The target was the beta sliding clamp of Burkholderia.

Target sequence: MLAAHQDIRYYLNGVFIEATPFETRLVATDGHKAGVFRYAVENDVSDGATAEVIIPHDAIDKLKVAKSDLTAVVRLEVDDRQCALCVDAMSARIQFVAVDGRYPDYRRIFPKTMSGVPGQYRADLLMDFAKAAKLLIKKSPAVMPRLTYDGNCARVSFDDYDDFAGVVMGWQIPAASKTRPADTSWI

Starting minibinder sequence: MKRKREKGKRTVTFKTKNGSVTYTYDEDGDEEGIEFNPRELIYPYLLYALSNPKLRKKAEELIKKLT

A model of the two together, with the target as the first chain:
């Protein structure tokens, strides 16, 4: 469960970067869903090492990305917690202090085996995946999130697009709810 | 990047609209360089921002701008 084991306020304030010499991963969560993006690239990270940085959201806001910049190269320079986002194509350098704290192991929120048991999911969470996917994928219907179910959670993916892995927590109607399931037996 | 690494100072030159910017930095294991595209950074940010009431309008405007 994404939010049940911790107060996650500090990593809700940033995007988590996990980088090895040949791969960068970018992770975010709102406590109800999460996404992991991978990017194959050669990084200036020591062999056998993993660099970890939480980029605060306000640093991302300062970048002021335009549509033409989406495929530019960003270089994140890390010197202890003193960091910079550098984008030559934008003539941009955004300095920031990395968020101080440990990011939880995001791998643990993804179900390892998929039971196929359906569940209830908030439509707004699914819509968020689809809205954001417009940045990744130009072809419909590939923009539509595909769910692979495990009861109270599901993996989220997009057809033909291997570099993104998502997860969404199932919705449980509270026992104290004043509502009832609709009676549609008249069909 | 396929840059030759040596201990000591390094110089990296970026082209800008009005010329070049050159940085000099120490490479002795205290500085790391990590690469990606803005798209790969903006997408996970949007997954968070769209569900945050304080950020949702800004996030939706950003999507419209970028798509």
């Amino acid at each position: 469960m994404l939010a049940a084991h911790q107060d996650i306020r500090y990593y809700l304030n940033g995007v988590f970067i996990e980088a090895t010499p040949f791969e960068t991963r970018l992770v975010a969560t709102d406590g109800h869903k999460a996404g992991v993006f991978r990017y194959a690239v050669e990084n200036d990270v020591s062999d056998g090492a993993t660099a970890e940085v939480i980029i605060p959201h306000d640093a991302i806001d300062k970048l002021k990305v335009a549509k033409s910049d989406l495929t530019a190269v960003v270089r994140l320079e890390v010197d202890d917690r003193q960091c910079a986002l550098c984008v030559d194509a934008m003539s941009a350098r955004i300095q920031f202090v990395a968020v101080d704290g440990r990011y939880p192991d995001y791998r643990r929120i993804f179900p390892k085996t998929m039971s196929g048991v359906p569940g209830q999911y908030r439509a707004d969470l699914l819509m968020d995946f689809a809205k954001a996917a417009k940045l990744l994928i130009k072809k419909s219907p590939a923009v539509m999130p595909r769910l692979t179910y495990d009861g109270n959670c599901a993996r989220v993916s997009f057809d033909d697009y291997d570099d993104f892995a998502g997860v969404v927590m199932g919705w449980q109607i509270p026992a104290a709810s004043k509502t009832r399931p609709a009676d549609t037996s008249w069909i | 990047m396929k840059r030759k690494r040596e201990k000591g100072k390094r110089t990296v030159t970026f082209k800008t609209k009005n010329g070049s910017v050159t940085y000099t930095y120490d490479e002795d294991g205290d500085e790391e360089g990590i690469e990606f595209n803005p798209r790969e950074l903006i997408y996970p940010y949007l997954l968070y921002a769209l569900s945050n009431p304080k950020l949702r309008k800004k996030a939706e405007e950003l999507i419209k701008k970028l798509t």

All structures and effects on binding described here were computational predictions, and none was measured.

## Mutant 1: E40->Q and Y43->F

In the binder's first helix, E40 rested against target F37 and Y39. Binder Y43 sat among target A132, A133, L136 and F164 and hydrogen-bonded to the backbone of F129. The binder carrying E40->Q and Y43->F was predicted to outperform the starting design, and it became the reference for further substitutions.

Q40 kept its neighbours and added a hydrogen bond to the backbone of target R38. F43 gave up the tyrosine's bond but reached target F37 and F158. Removing a charge and a hydroxyl may have suited this nonpolar patch, though neither change was tested alone.

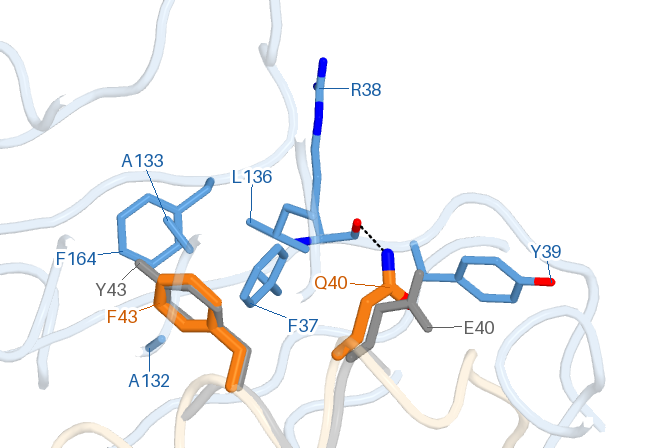
E40->Q and Y43->F, with old side chains in gray, new ones in orange, and target residues including F37, R38, L136 and F164 in blue. Each close-up shows one of several predicted models, with close polar atoms joined by dashes; only those that persist from model to model count as bonds in the text.

## Mutant 2: F36->K and L66->V

Binder F36, on the fourth strand, lay against target T24, L26, V74 and L76, while L66, in the second helix, touched target V65, A66, L70 and L135. Introducing F36->K and L66->V sharply lowered predicted binding, and the reference stood.

The mutant could not be placed reliably on the target. Burying a lysine was plausibly costly, but the shorter valine may also have contributed.

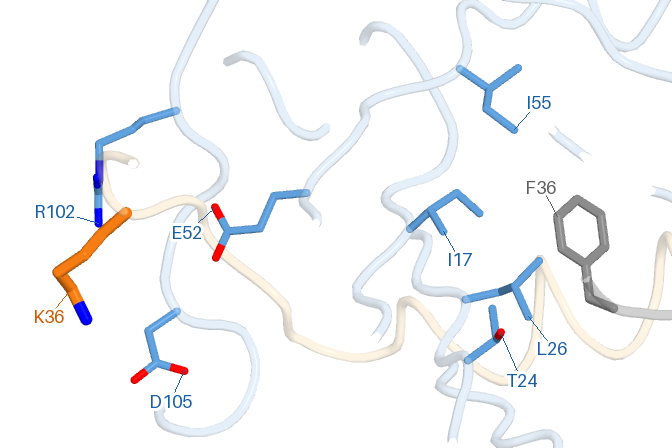
F36->K, laid onto the reference pose, near target I17, T24 and L26.

## Mutant 3: E32->M and S51->R

Binder E32 paired its backbone with target V78, and S51, in the first helix, hydrogen-bonded to target D30. With E32->M and S51->R, modelled affinity sank below that of the reference, so neither was kept.

M32 added packing against target A51 and V78. R51 formed salt bridges with target D124 and D128, but lost the bond to D30 and approached the positive K33 and R122. Those costs may have outweighed the gains.

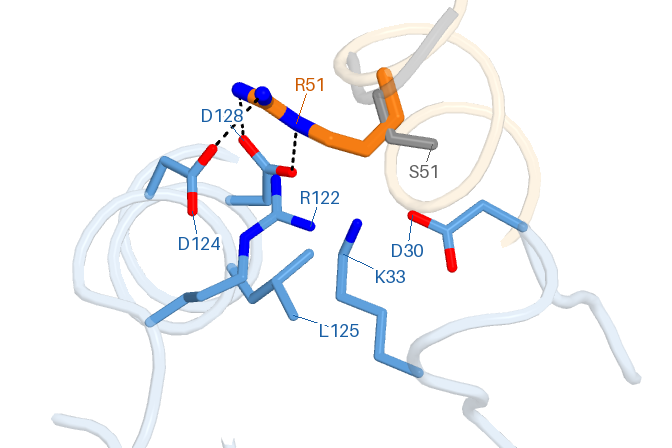
S51->R among target D30, K33, R122, D124 and D128.

## Mutant 4: P38->L

P38 began the binder's first helix, touching target L70, A72 and V74. The binder carrying P38->L outperformed the reference in predicted binding and replaced it.

L38 contacted target V65, D69 and V74 and formed a backbone hydrogen bond with A72. Unlike proline, leucine has an amide hydrogen to donate, which probably helped alongside its longer nonpolar reach.

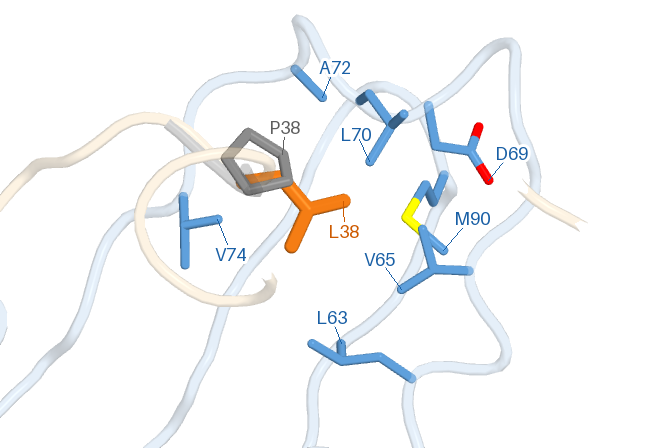
P38->L near target V65, D69, A72 and V74.

## Mutant 5: E32->M and I63->V

Binder E32 met target V78 through its backbone, and I63, in the second helix, leaned on target K131 and K134. Introducing E32->M and I63->V left computed binding about the same, and the reference was retained.

M32 again touched target A51 and V78, whereas V63 only grazed the two lysines. A gain and a loss may have cancelled, or both may have mattered little.

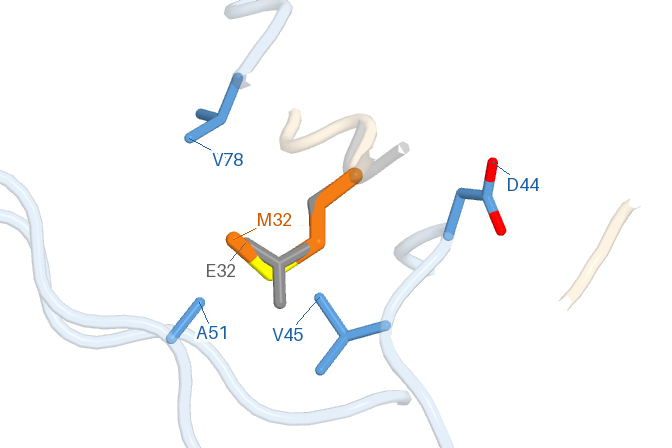
E32->M beside target D44, V45, A51 and V78.

## Mutant 6: G33->S

Binder G33, on the fourth strand, shared a backbone hydrogen bond with target D44. The G33->S mutant's predicted affinity stayed level with the reference, so glycine remained.

S33 made the same bond, and its small side chain apparently added nothing useful.

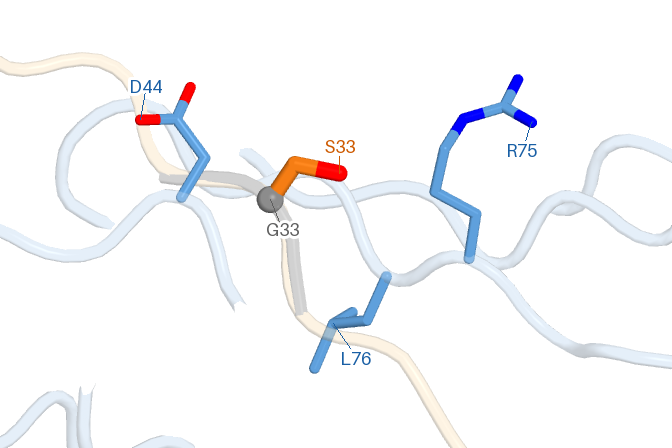
G33->S near target D44, R75 and L76.

## Mutant 7: E35->F and L46->Y

Binder E35 lay against target V41 and V73, with backbone bonds to T24 and N43. In the first helix, L46 touched target L135. The binder carrying E35->F and L46->Y was predicted to underperform the reference and was set aside.

F35 kept the backbone bonds and touched target V41 and R75, while Y46 still met target L135. Binder E32 lost its pairing with target V78. The larger rings may have disturbed the strand's fit, and losing an acid near target R75 may also have hurt.

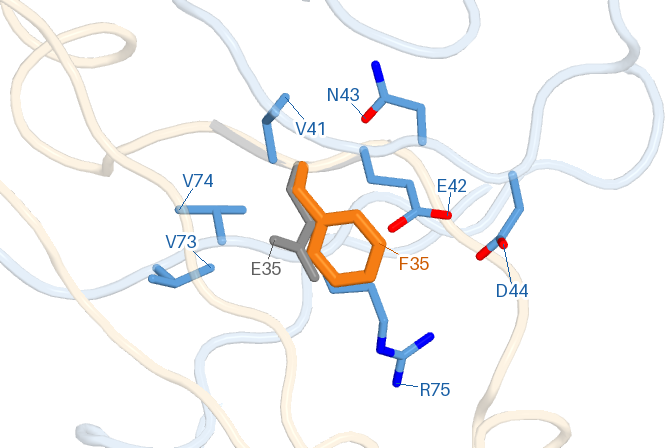
E35->F near target V41, N43, V73 and R75.

## Mutant 8: L41->M and I63->V

L41, in the binder's first helix, nestled against target V15, L26 and I60, and binder I63 touched target K131 and K134. Introducing L41->M and I63->V left predicted binding intact, and the reference did not change.

M41 exchanged target V15 for L85, while V63 again scarcely reached the lysines. This hydrophobic pocket seemed able to accommodate a flexible side chain of similar size.

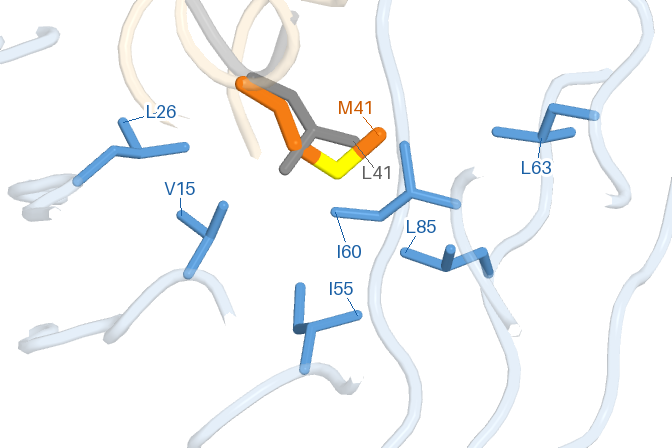
L41->M among target V15, L26, I60 and L85.

## Mutant 9: K2->Q and F43->M

Binder K2, on the first strand, only brushed target E77, whereas F43 was surrounded by target F37, A132, A133, L136, F158 and F164. With K2->Q and F43->M, computed affinity stayed level with the reference, and neither was adopted.

Q2 made no lasting contact, and M43 kept all the ring's partners except target F158. Nonpolar bulk probably mattered more here than aromaticity.

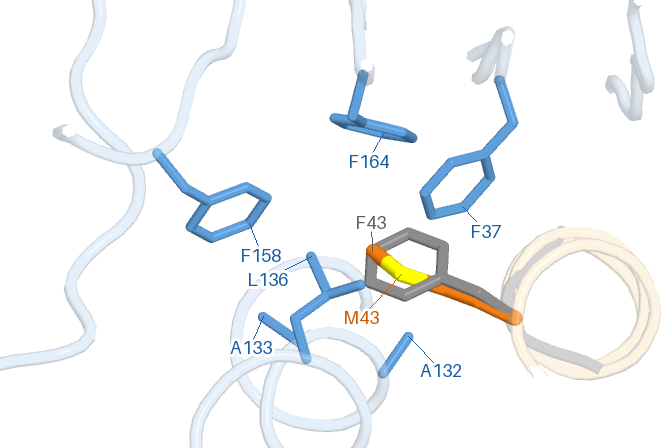
F43->M among target F37, L136, F158 and F164.

## Mutant 10: I34->F

Binder I34, on the fourth strand, fitted against target I17, A19, T24 and L76. The binder carrying I34->F fell short of the reference in predicted binding, so isoleucine stayed.

F34 preserved the backbone pairing with target L76, but traded I17 and T24 for N43, V45 and A51. The ring was probably too large for the space isoleucine had filled.

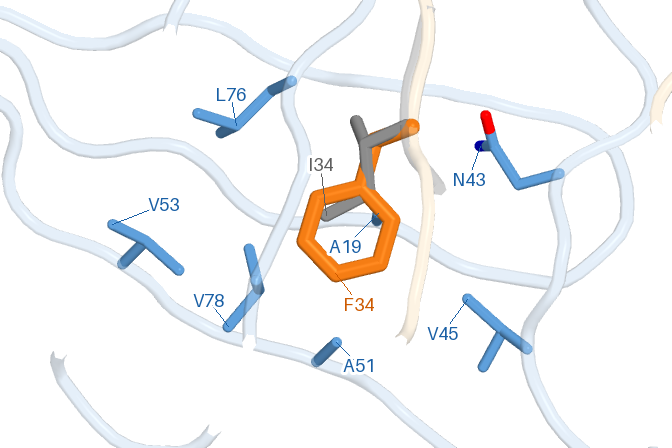
I34->F near target A19, N43, V45, A51 and L76.

## Mutant 11: E31->F and E32->H

Binder E31, in the loop before the fourth strand, sat against the similarly charged target D79, and E32 paired with target V78. Introducing E31->F and E32->H raised predicted binding, making this mutant the reference.

F31 settled against target A51 and V78. H32 kept the pairing and also bonded its side chain to the backbone of target V78. Some contacts along the strand disappeared, but binder R10 gained a salt bridge with target D47, and binder F14 met target V41 and V45. Exchanging repulsion for packing likely helped, although the two substitutions were not separated.

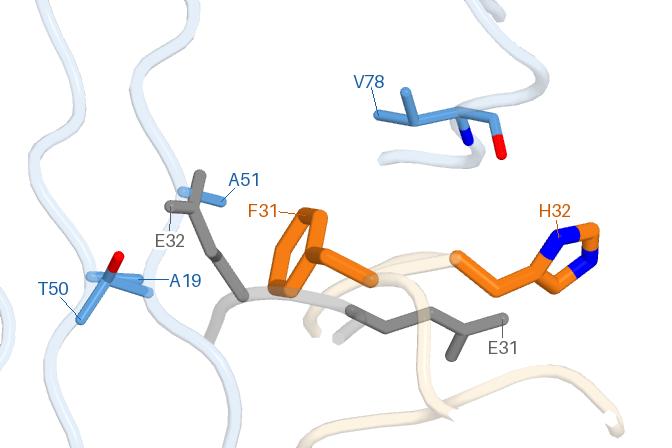
E31->F and E32->H near target A51 and V78, with the old binder laid onto the new pose.

## Mutant 12: K15->P and R56->K

Binder K15, on the second strand, grazed target E42. R56, in the second helix, formed a salt bridge with target D128 near K131. With K15->P and R56->K, modelled affinity sank far below the reference, and both were dropped.

Neither new residue held a target contact, and binder T16 and N18 lost packing against target A40, F37 and Y39. Proline may have distorted the strand and the following loop, compounding the loss of the salt bridge.

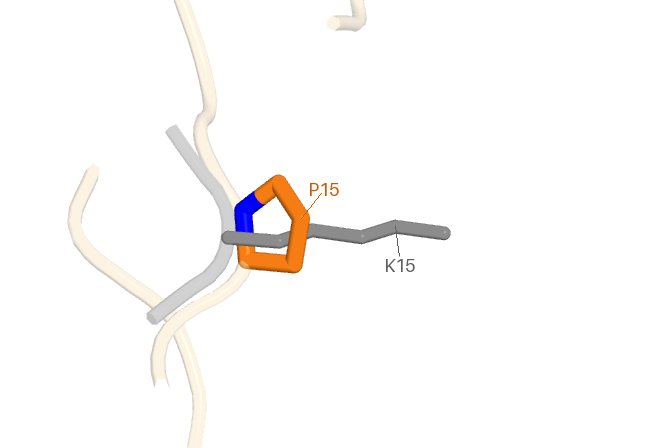
K15->P, with no target residue close enough to be drawn.

## Mutant 13: L41->M and L66->R

Binder L41 now touched target V15, I60, V74 and L85, while L66 covered target V65, A66, K67 and L70. The binder carrying L41->M and L66->R was predicted to bind less well than the reference and was discarded.

M41 retained only target I60 and L85, and R66 found no stable partner. Since methionine had been tolerated in an earlier background, losing the leucine at binder position 66 was the likelier cause.

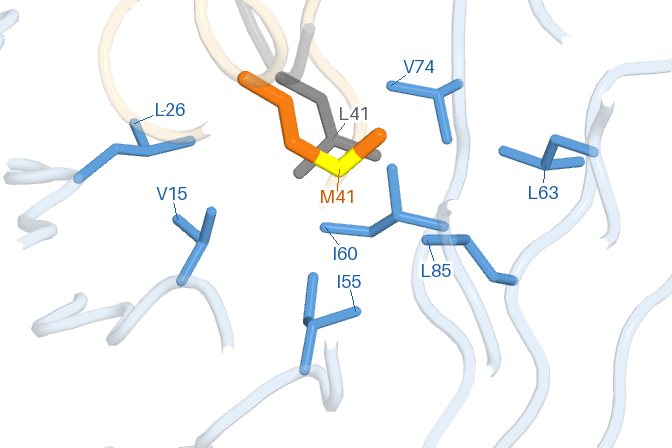
L41->M among target V15, I60, V74 and L85.

## Mutant 14: G19->A and Y23->R

Binder G19, in a loop, lightly touched target Y39. Y23, on the third strand, rested on target A19 and hydrogen-bonded to T24 and the backbone of T20. Introducing G19->A and Y23->R greatly lowered computed binding, so the reference stood.

The binder shifted on the target, its new alanine made no lasting contact, and R23 lay against target E42. Losing the tyrosine's anchoring bonds could explain this, though the loop may also have needed glycine's flexibility.

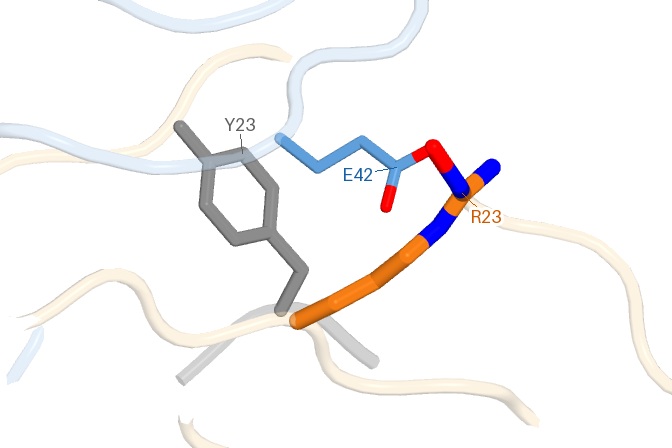
Y23->R near target E42, with the old binder laid onto the new pose.

## Mutant 15: R3->I

Binder R3, on the first strand, formed a salt bridge with target D47. The R3->I mutant's predicted affinity fell below that of the reference, and arginine was kept.

I3 had no consistent target contact, suggesting that the charge pair had been useful and that nothing replaced it.

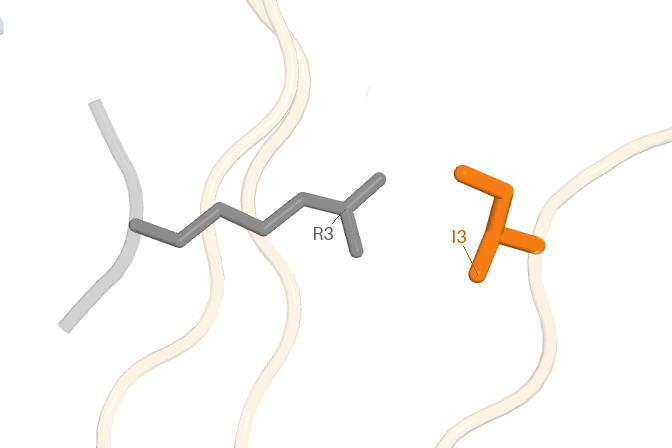
R3->I, with the old binder laid onto the new pose and no target residue near enough to draw.

## Mutant 16: D30->N

Binder D30 lay in a loop without a regular target partner. The binder carrying D30->N matched the reference in predicted binding and was not taken forward.

N30 likewise stayed free of the target, so the charge probably mattered little.

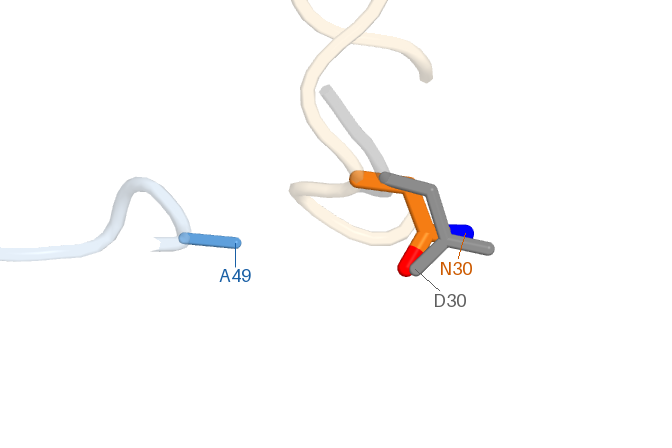
Binder D30->N near target A49.

## Mutant 17: R3->I and G33->H

Binder R3 paired with target D47, while G33 now only skimmed target L76, E77 and V78. Introducing R3->I and G33->H left modelled binding about the same, and the reference remained.

This time I3 touched target E42, N43 and D44. H33 hydrogen-bonded to target D44 and R75 and rested against R75 and E77. Because R3->I alone had been unfavourable, histidine probably compensated, although it was never tested by itself.

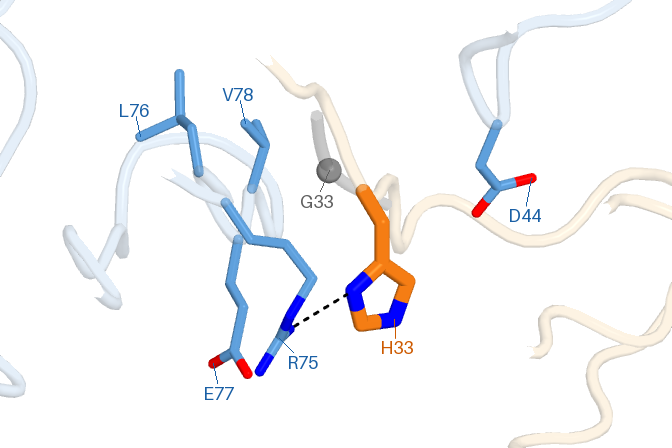
G33->H beside target D44, R75 and E77.

## What the predictions favoured

The best design was mutant 11, which carried E31->F, E32->H, P38->L, E40->Q and Y43->F. It was predicted to bind far better than the starting design, with a confidently modelled interface.

Final sequence: MKRKREKGKRTVTFKTKNGSVTYTYDEDGDFHGIEFNLRQLIFPYLLYALSNPKLRKKAEELIKKLT

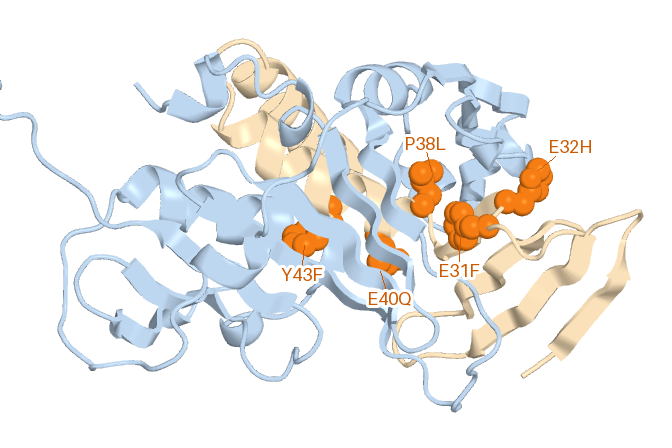
The final complex, with the target in pale blue, the binder in pale orange and the side chains that differ from the start as orange spheres.

The predictions favoured a binder strand paired with target V74, L76 and V78, supported by isoleucine at binder position 34 and phenylalanine at 36. At 31 and 32, phenylalanine and histidine together were preferred to two glutamates. The binder's first helix did best with leucine at 38, neutral glutamine at 40, and nonpolar side chains at 41 and 43, where methionine appeared tolerable but brought no evident gain.

Around this core, the predictions favoured keeping the packing of binder L66, the hydrogen bonds of Y23 and S51, and the salt bridges from R3 and R56 to target D47 and D128. They argued directly against phenylalanine at binder position 34 and against removing R3 without compensation. From paired substitutions only, they also cautioned against positive charges at 23, 36, 51 and 66, proline in the second strand, and aromatic rings at 35 and 46 together.